# Side-chain replacements in a minibinder against a glutamine amidotransferase domain

The target was a glutamine amidotransferase domain-containing protein from Candidatus Rokubacteria bacterium.

Target sequence: MDKICILDMGSQYTHLIARRIREHGVYSEILPNNISIDELKRHKPIGIILSGGPSSVYEEKSPQLTEDFFTYTKKEKIPVLGICYGLHLIIHQ

Starting minibinder: GEDEDEDYIEFLIFRYDFETGEPIVERVRVRKGESIDEFNAVLDELDEKFEVVKKVFKSVISEIIKLASDEGESIEIFFNDPNN

The two are predicted to dock like this:
């Protein structure tokens, strides 16, 4: 069963994205940004969307991804689509 | 220059250099109303086993671009290519 996970990084678009995925006949699930890698693996996502808002990149205390997130997605060859906030997480890792 | 009332959508594509293992960041800027064919071409480079993801990501990107443009917001889109 195909599933795309959405990590909620504070975007106003998160629920719209989930609905759009379902309209394609794909299961979607909104998950917290700090989900453990072990728990994320149990969802068996075929793709992951990082749903960040158009907020300033200079915000202190921005939502953060779990350590080793991109190590996991690269190892498992899971495509990742980031909106707005996701870029800074890659640079910091 | 003076500030323009144009909206840009920036696509940031992360790939990994095969020889060094370091990330390569590719920046693609699209004006409001311009085609996103260049970004769709990046998605189309994914293996056929990713066909469902390609279709969904293209749809999501189109919707977000439309909404951001309607609200006059700038938006950045990142894509991590799993094949590299």
């Amino acid at each position: 069963m195909d599933k795309i996970c959405i990590l909620d990084m504070g975007s106003q678009y998160t629920h719209l994205i989930a609905r759009r995925i379902r309209e394609h006949g794909v299961y979607s699930e909104i998950l917290p940004n700090n989900i453990s890698i072990d728990e994320l693996k149990r969802h068996k996502p075929i793709g992951i969307i990082l749903s960040g808002g158009p907020s300033s990149v200079y915000e202190e205390k921005s939502p953060q991804l779990t350590e080793d997130f991109f190590t996991y997605t690269k190892k498992e060859k899971i495509p990742v689509l980031g909106i707005c906030y996701g870029l800074h997480l890659i640079i910091h890792q | 220059g003076e500030d323009e009332d144009e909206d840009y959508i920036e696509f940031l594509i992360f790939r990994y250099d095969f020889e060094t293992g370091e990330p390569i960041v590719e920046r693609v800027r699209v004006r409001k109303g311009e085609s996103i064919d260049e970004f769709n071409a990046v998605l189309d480079e994914l293996d056929e086993k990713f066909e469902v993801v390609k279709k969904v990501f293209k749809s999501v990107i189109s919707e977000i671009i439309k909404l951001a443009s309607d609200e006059g917001e700038s938006i950045e889109i990142f894509f991590n290519d799993p094949n590299n």

Every structure and outcome described here was computed, so "tighter" and "weaker" reflect predictions rather than measured affinities.

1. The E73L/F78W mutant was predicted to bind about as tightly as the starting design and was not kept. Leucine at binder position 73 could not make the glutamate's hydrogen bonds to target Gln12 and Tyr13. On the binder's third strand, Trp78 retained a backbone hydrogen bond with target Gly82 and traded packing on Ile90 for Leu50. The replacements may have offset each other, or both may have mattered little.

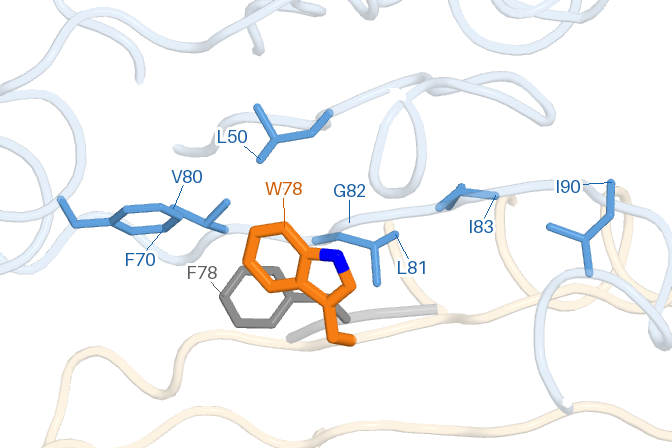
F78W near target Leu50, Phe70, Val80 and Gly82, with the old side chain gray, the new one orange and target residues blue. Here and below, any dashes link polar atoms that lie close in one sampled model; a bond that most other predictions lack is treated as absent in the text.

2. F14Y/F57A was predicted to bind more weakly than the start. Phe57, on the binder's third helix, had rested against target Ile49, Pro79 and Leu81, whereas alanine only grazed Leu81. Binder residue 14 moved from target Ile90 to Leu87 and Ile91. Uncovering the hydrophobic patch was the likelier cause, although neither replacement was tested alone.

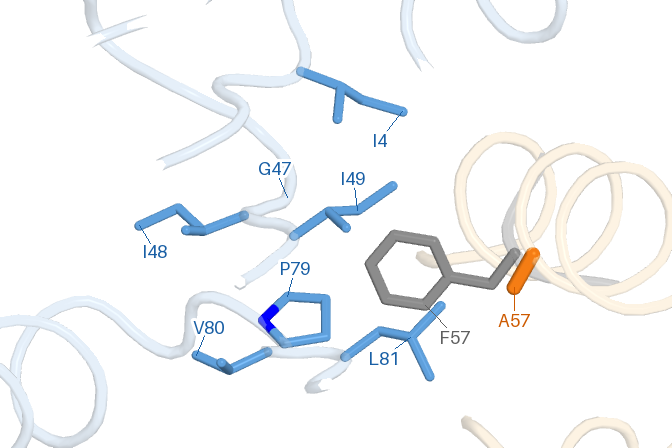
F57A beside target Ile49, Pro79 and Leu81.

3. With V53M/A68I, predicted binding was again weaker than for the start. The binder's longer Met53 reached beyond target Ile46 and Pro79 to Ile4 and Gly47, while residue 68 still only brushed target Tyr13. The pose shifted, separating binder Phe57 from target Pro79, which suggested that the extra bulk disturbed the seating of the helix.

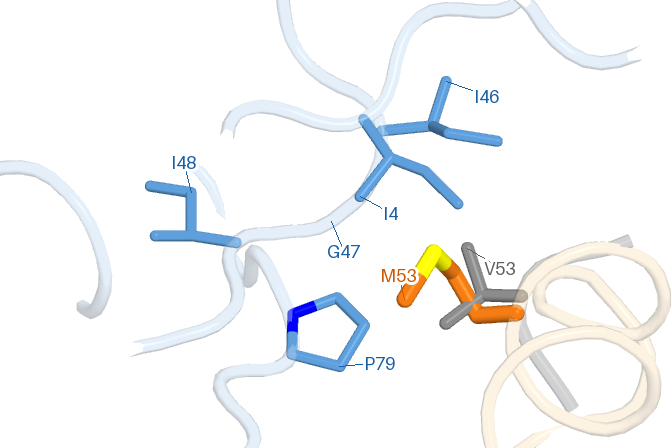
V53M among target Ile4, Ile46, Gly47 and Pro79.

4. F18Q was predicted to bind more tightly and became the best design so far. The binder's loop residue Phe18 had made no steady contact, and glutamine scarcely reached target Lys77. However, the pose changed: binder Glu10 formed a backbone hydrogen bond with target Cys84, and binder Phe11 settled against target Leu81 and Ile83. The benefit was probably indirect, arising from this placement of the first strand.

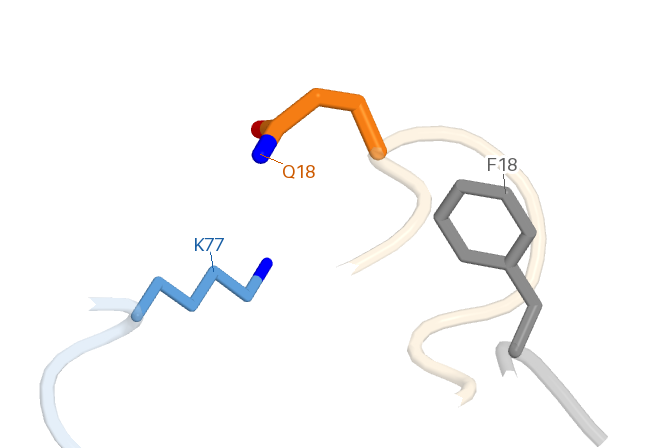
F18Q near target Lys77, with the old binder laid onto the new pose.

5. Adding F57L/S59N to the F18Q design made predicted binding far weaker. The binder's Leu57 still touched target Ile49 and Leu81 but lost Pro79 and Val80. Binder Asn59 gained a hydrogen bond to target His24. One plausible reading was that a polar contact, which must compete with water, could not make up for the aromatic ring's broad coverage.

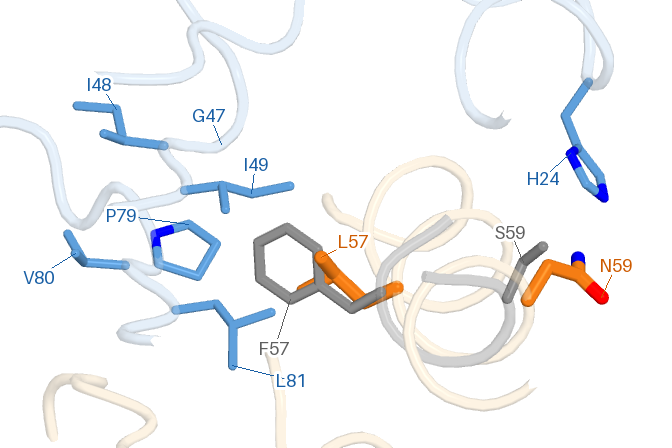
F57L/S59N with target His24, Ile49, Pro79, Val80 and Leu81.

6. L46Q/E63K was predicted to bind far more weakly than the best design so far. Glutamine at binder loop position 46 gave up leucine's packing against target Pro79. On the helix, Lys63 lost the glutamate's salt bridge to target Arg20 and put a positive charge beside that arginine. The pose shifted, and either replacement could have contributed.

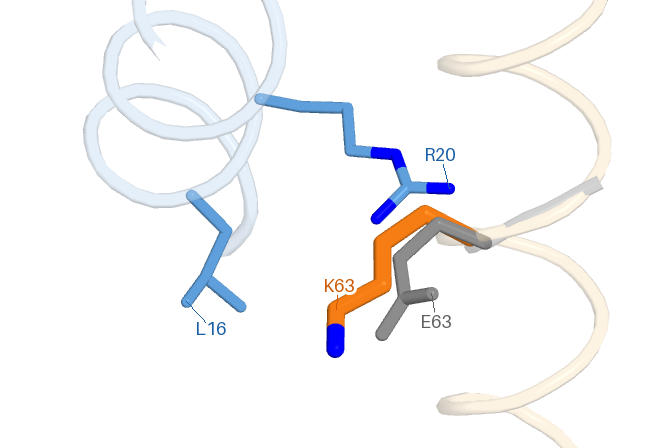
E63K beside target Leu16 and Arg20.

7. F50Y left predicted binding essentially unchanged and was not adopted here. The ring in this binder loop stayed against target Pro79, and its new hydroxyl hydrogen-bonded to the backbone of target Lys77. A hydroxyl must shed water to make such a bond, which may explain the lack of a clear gain.

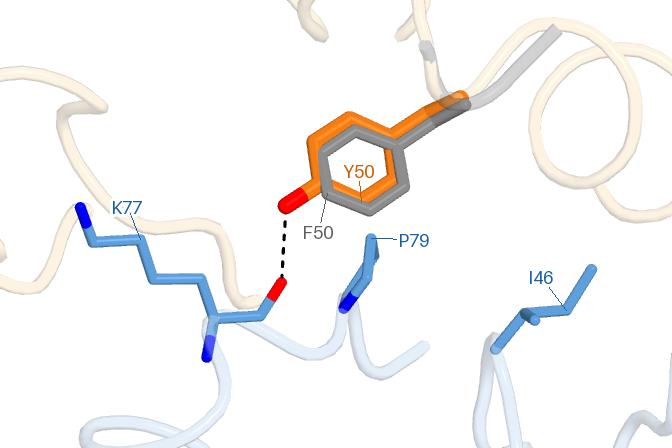
F50Y near target Ile46, Lys77 and Pro79.

8. The F11Y mutant was predicted to bind more weakly. Binder Phe11 had lain against target Leu81 and Ile83, but tyrosine found no steady partner, perhaps because its hydroxyl suited that nonpolar surface poorly. In the altered pose, backbone pairing with target Gly82 and Cys84 passed from the binder's first strand to its third.

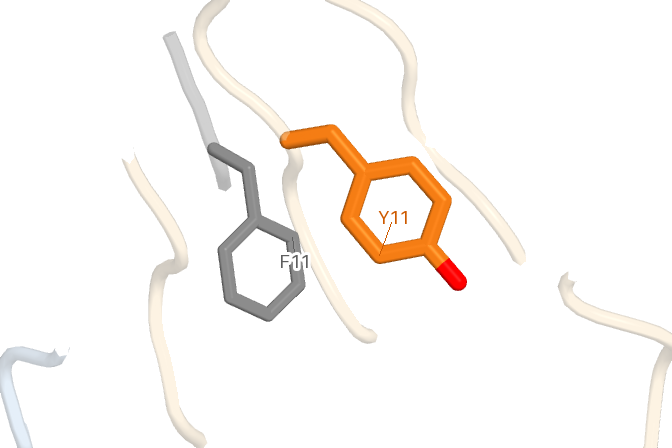
F11Y, with the old binder laid onto the new pose and no target residue close enough to draw.

9. For F57K/E63D, predicted binding was far weaker. The complex could not be modelled reliably, so no new contacts could be read. Lysine at binder position 57 presumably brought a charge to the hydrophobic patch around target Ile49 and Leu81, while the shorter aspartate at 63 may have reached target Arg20 less easily.

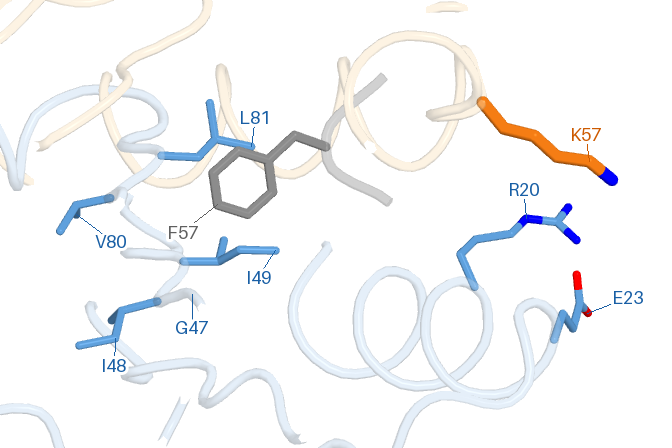
F57K laid onto the earlier design's pose, with target residues including Ile49, Val80 and Leu81.

10. F50V/I77M was predicted to bind more weakly than the F18Q design. Binder Val50 still touched target Pro79, and binder residue 77 had no steady contact before or after. Elsewhere, binder Ile75 left target Tyr13 and binder Val53 gained target Gly47. These small differences did not clearly explain the result.

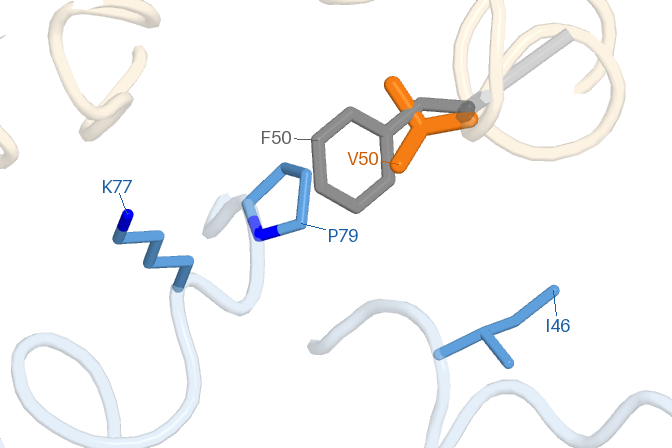
F50V near target Ile46, Lys77 and Pro79.

11. L46T alone made predicted binding far weaker. Like glutamine earlier, threonine in this binder loop failed to keep leucine's contact with target Pro79. The pose moved, and binder Ile75 came away from target Tyr13. The two polar replacements together suggested that position 46 needed a hydrophobic side chain, either for direct packing or to support the loop.

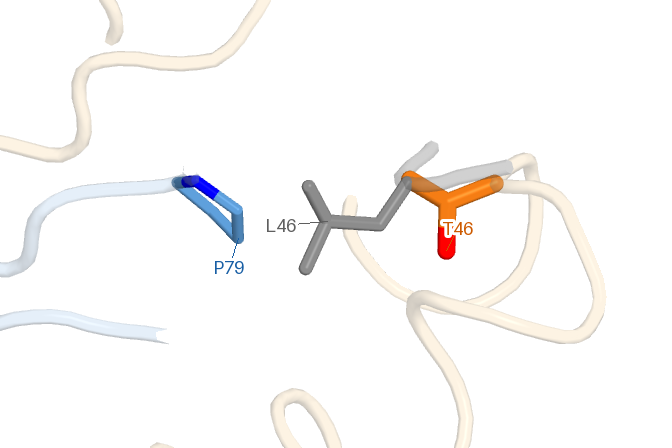
L46T beside target Pro79.

12. F79Y/P82S made no appreciable difference to predicted binding, leaving F18Q as the best design so far. Binder residue 79 had no steady target contact with either ring, and Ser82 lost only the proline's glancing touch on target Tyr85. Both positions appeared peripheral in this pose.

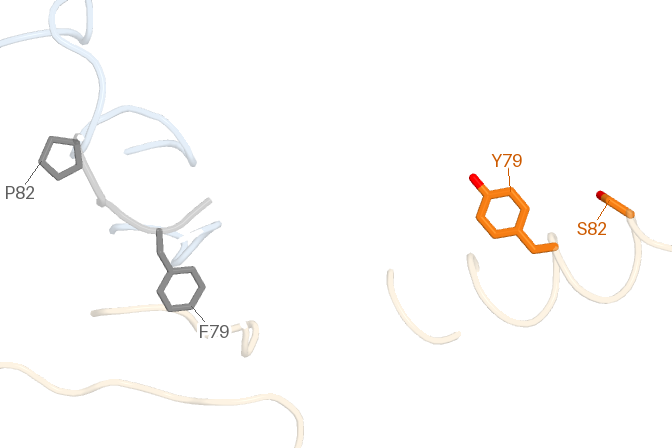
F79Y/P82S, with the old binder laid onto the new pose and no target residue near enough to show.

13. A68R/E76T was predicted to bind more tightly and was carried forward with F18Q. Neither binder position had made steady contact before. Now Arg68 hydrogen-bonded to target Tyr13 and lay against Tyr13 and Tyr85, while Thr76 paired with the backbone of target Cys84 and hydrogen-bonded to that of His88. The pose shifted so that the binder's third strand took over from its first, with Ser74 and Phe78 making backbone bonds to target Gly86 and Gly82. This extended pairing may have supplied the gain, but neither replacement could be credited alone.

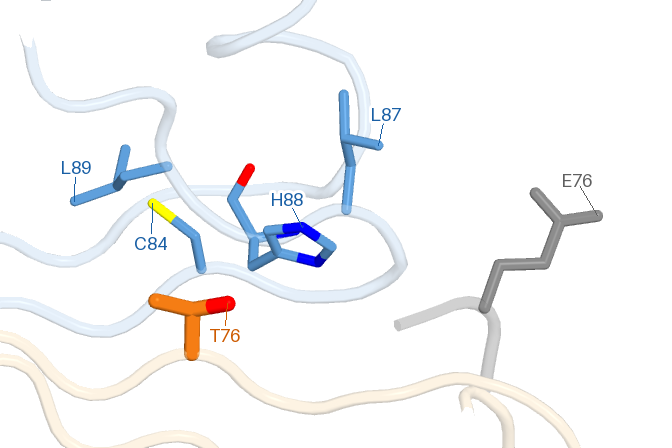
E76T near target Cys84 and His88, with the old binder laid onto the new pose.

14. F50Y/D81A tightened predicted binding further, and both replacements joined the best design so far. Binder Tyr50 again bonded to the backbone of target Lys77, while residue 81 stayed out of steady contact. Nearby, binder Phe79 and Asn83 gained packing on target Pro79 and Lys74, respectively. Because F50Y had been neutral earlier, the gain may have depended on removing the aspartate or on the new pose.

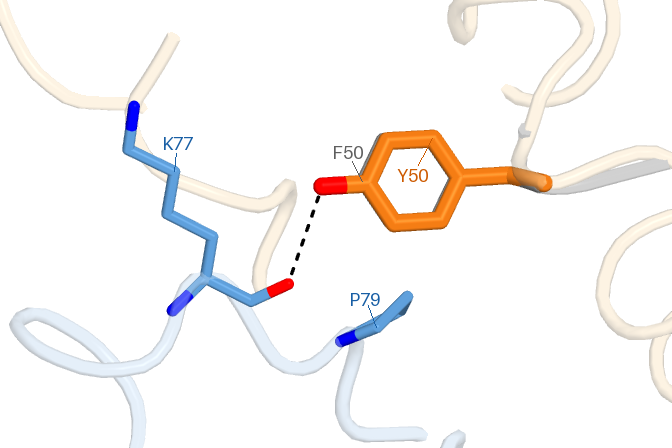
F50Y with target Lys77 and Pro79.

15. Against that design, I64M/F78Y was predicted to bind more weakly. On the binder's helix, Met64 kept target Tyr13, Ile17 and Ile83 but lost Tyr85. Binder Tyr78 left target Phe70 and Ile91 for Gly86, Leu87 and Ile90, hydrogen-bonding to the Leu87 backbone. The new contacts apparently did not repay the hydrophobic packing surrendered.

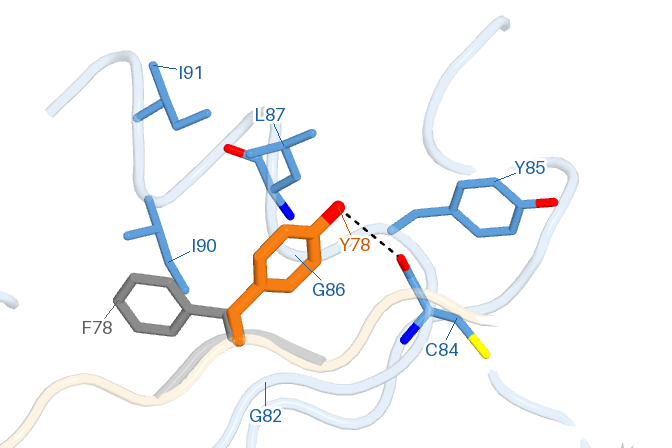
F78Y among target Gly82, Gly86, Leu87, Ile90 and Ile91.

16. Predicted binding was far weaker for F57W/F78L. Binder Trp57 kept the phenylalanine's partners and added target Ile4, Gly47 and Ile48, but neighboring Val56 lost target Ile21. Binder Leu78 preserved the backbone bond to target Gly82 while losing Phe70 and Ile91. Crowding at 57, poorer filling at 78, or both could have been responsible, so wider contact was no guarantee of a better fit.

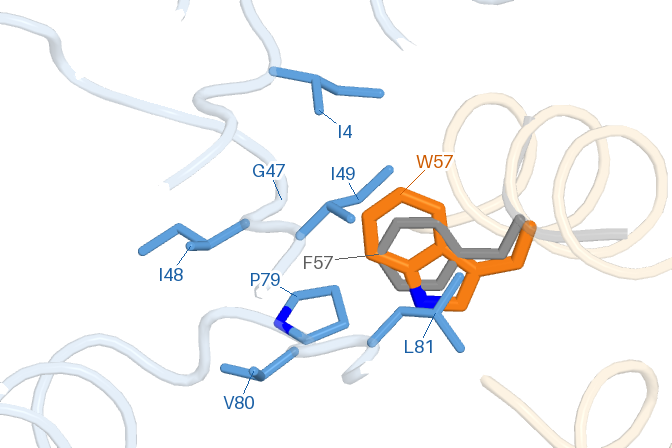
F57W among target Ile4, Gly47, Ile48, Ile49, Pro79, Val80 and Leu81.

17. The single replacement F78N was predicted to bind more weakly. Asparagine lost both the packing on target Phe70 and Ile91 and the backbone bond to Gly82. Binder Thr76 and Asn80 also lost their backbone pairing, and the first strand returned to the target. The phenyl ring therefore seemed to anchor the whole third strand.

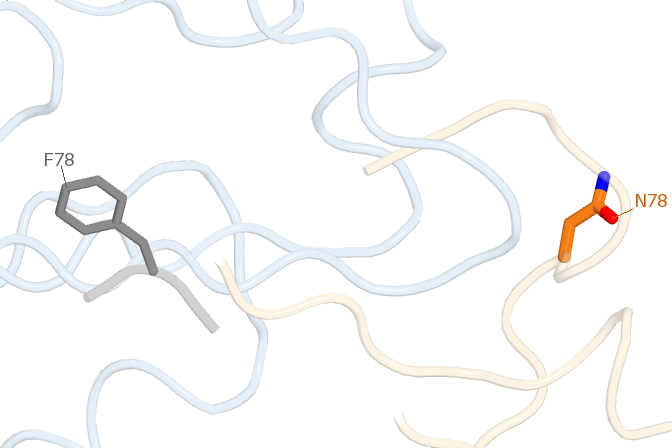
F78N, with the old binder laid onto the new pose and no target residue within drawing distance.

18. Y50N/F57T was predicted to bind far more weakly than the best design so far. Binder Asn50 lost target Lys77 and Pro79 and merely skimmed Ile46, while binder Thr57 retained only target Leu81. Along the helix, Val60 and Ile64 lost target Ile49 and Ile17, respectively. Exchanging both rings for small polar groups probably loosened this hydrophobic face.

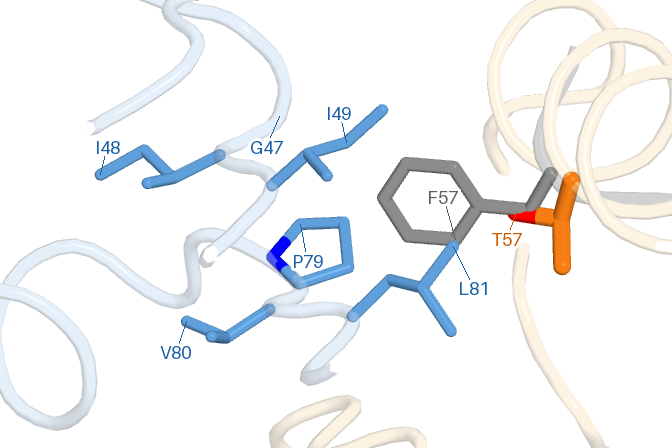
F57T beside target Ile49, Pro79, Val80 and Leu81.

The best design overall carried F18Q/F50Y/A68R/E76T/D81A. It had a confidently modelled interface and was predicted to bind far more tightly than the start.

Final sequence: GEDEDEDYIEFLIFRYDQETGEPIVERVRVRKGESIDEFNAVLDELDEKYEVVKKVFKSVISEIIKLRSDEGESITIFFNAPNN

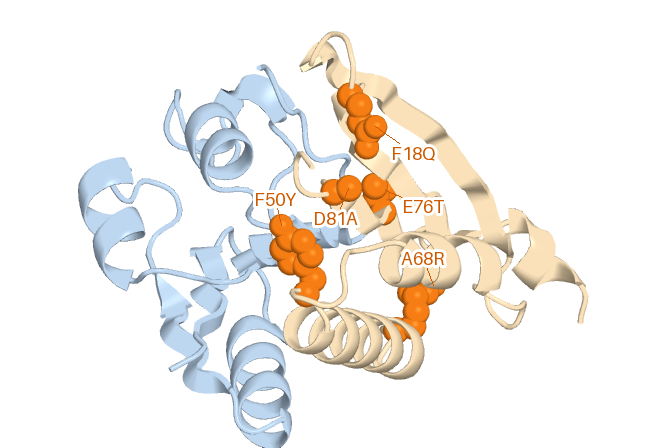
The whole final complex, with the target pale blue, the binder pale orange and side chains that differ from the start as orange spheres.

Against this target, the predictions favored a hydrophobic helix face beside a backbone-paired strand. On the binder's helix, Phe57 covered target Ile49, Pro79, Val80 and Leu81, supported by aliphatic side chains at 53, 56, 60, 61 and 64, while Glu63 supplied a negative charge for target Arg20. Along the strand and its adjoining loop, binder residues 74, 76, 78 and 80 paired with target Gly86, Cys84, Gly82 and Val80, with Phe78 as the apparent hydrophobic anchor.

Elsewhere in the binder, the predictions favored glutamine at 18, leucine at 46 and an aromatic ring at 50 against target Pro79. Arg68 with Thr76, and Tyr50 with Ala81, were favored as pairs, although Arg68's contacts did not persist in the final model.

The predictions argued against polar side chains at binder positions 46 and 78, and against tyrosine at 11 while the first strand met the target. Every mutant that replaced Phe57 or Glu63, or put methionine at 53 or 64, was also predicted to bind more weakly, though each carried a second replacement. In general, they favored preserving well-fitted hydrophobic packing over exchanging it for an extra hydrogen bond.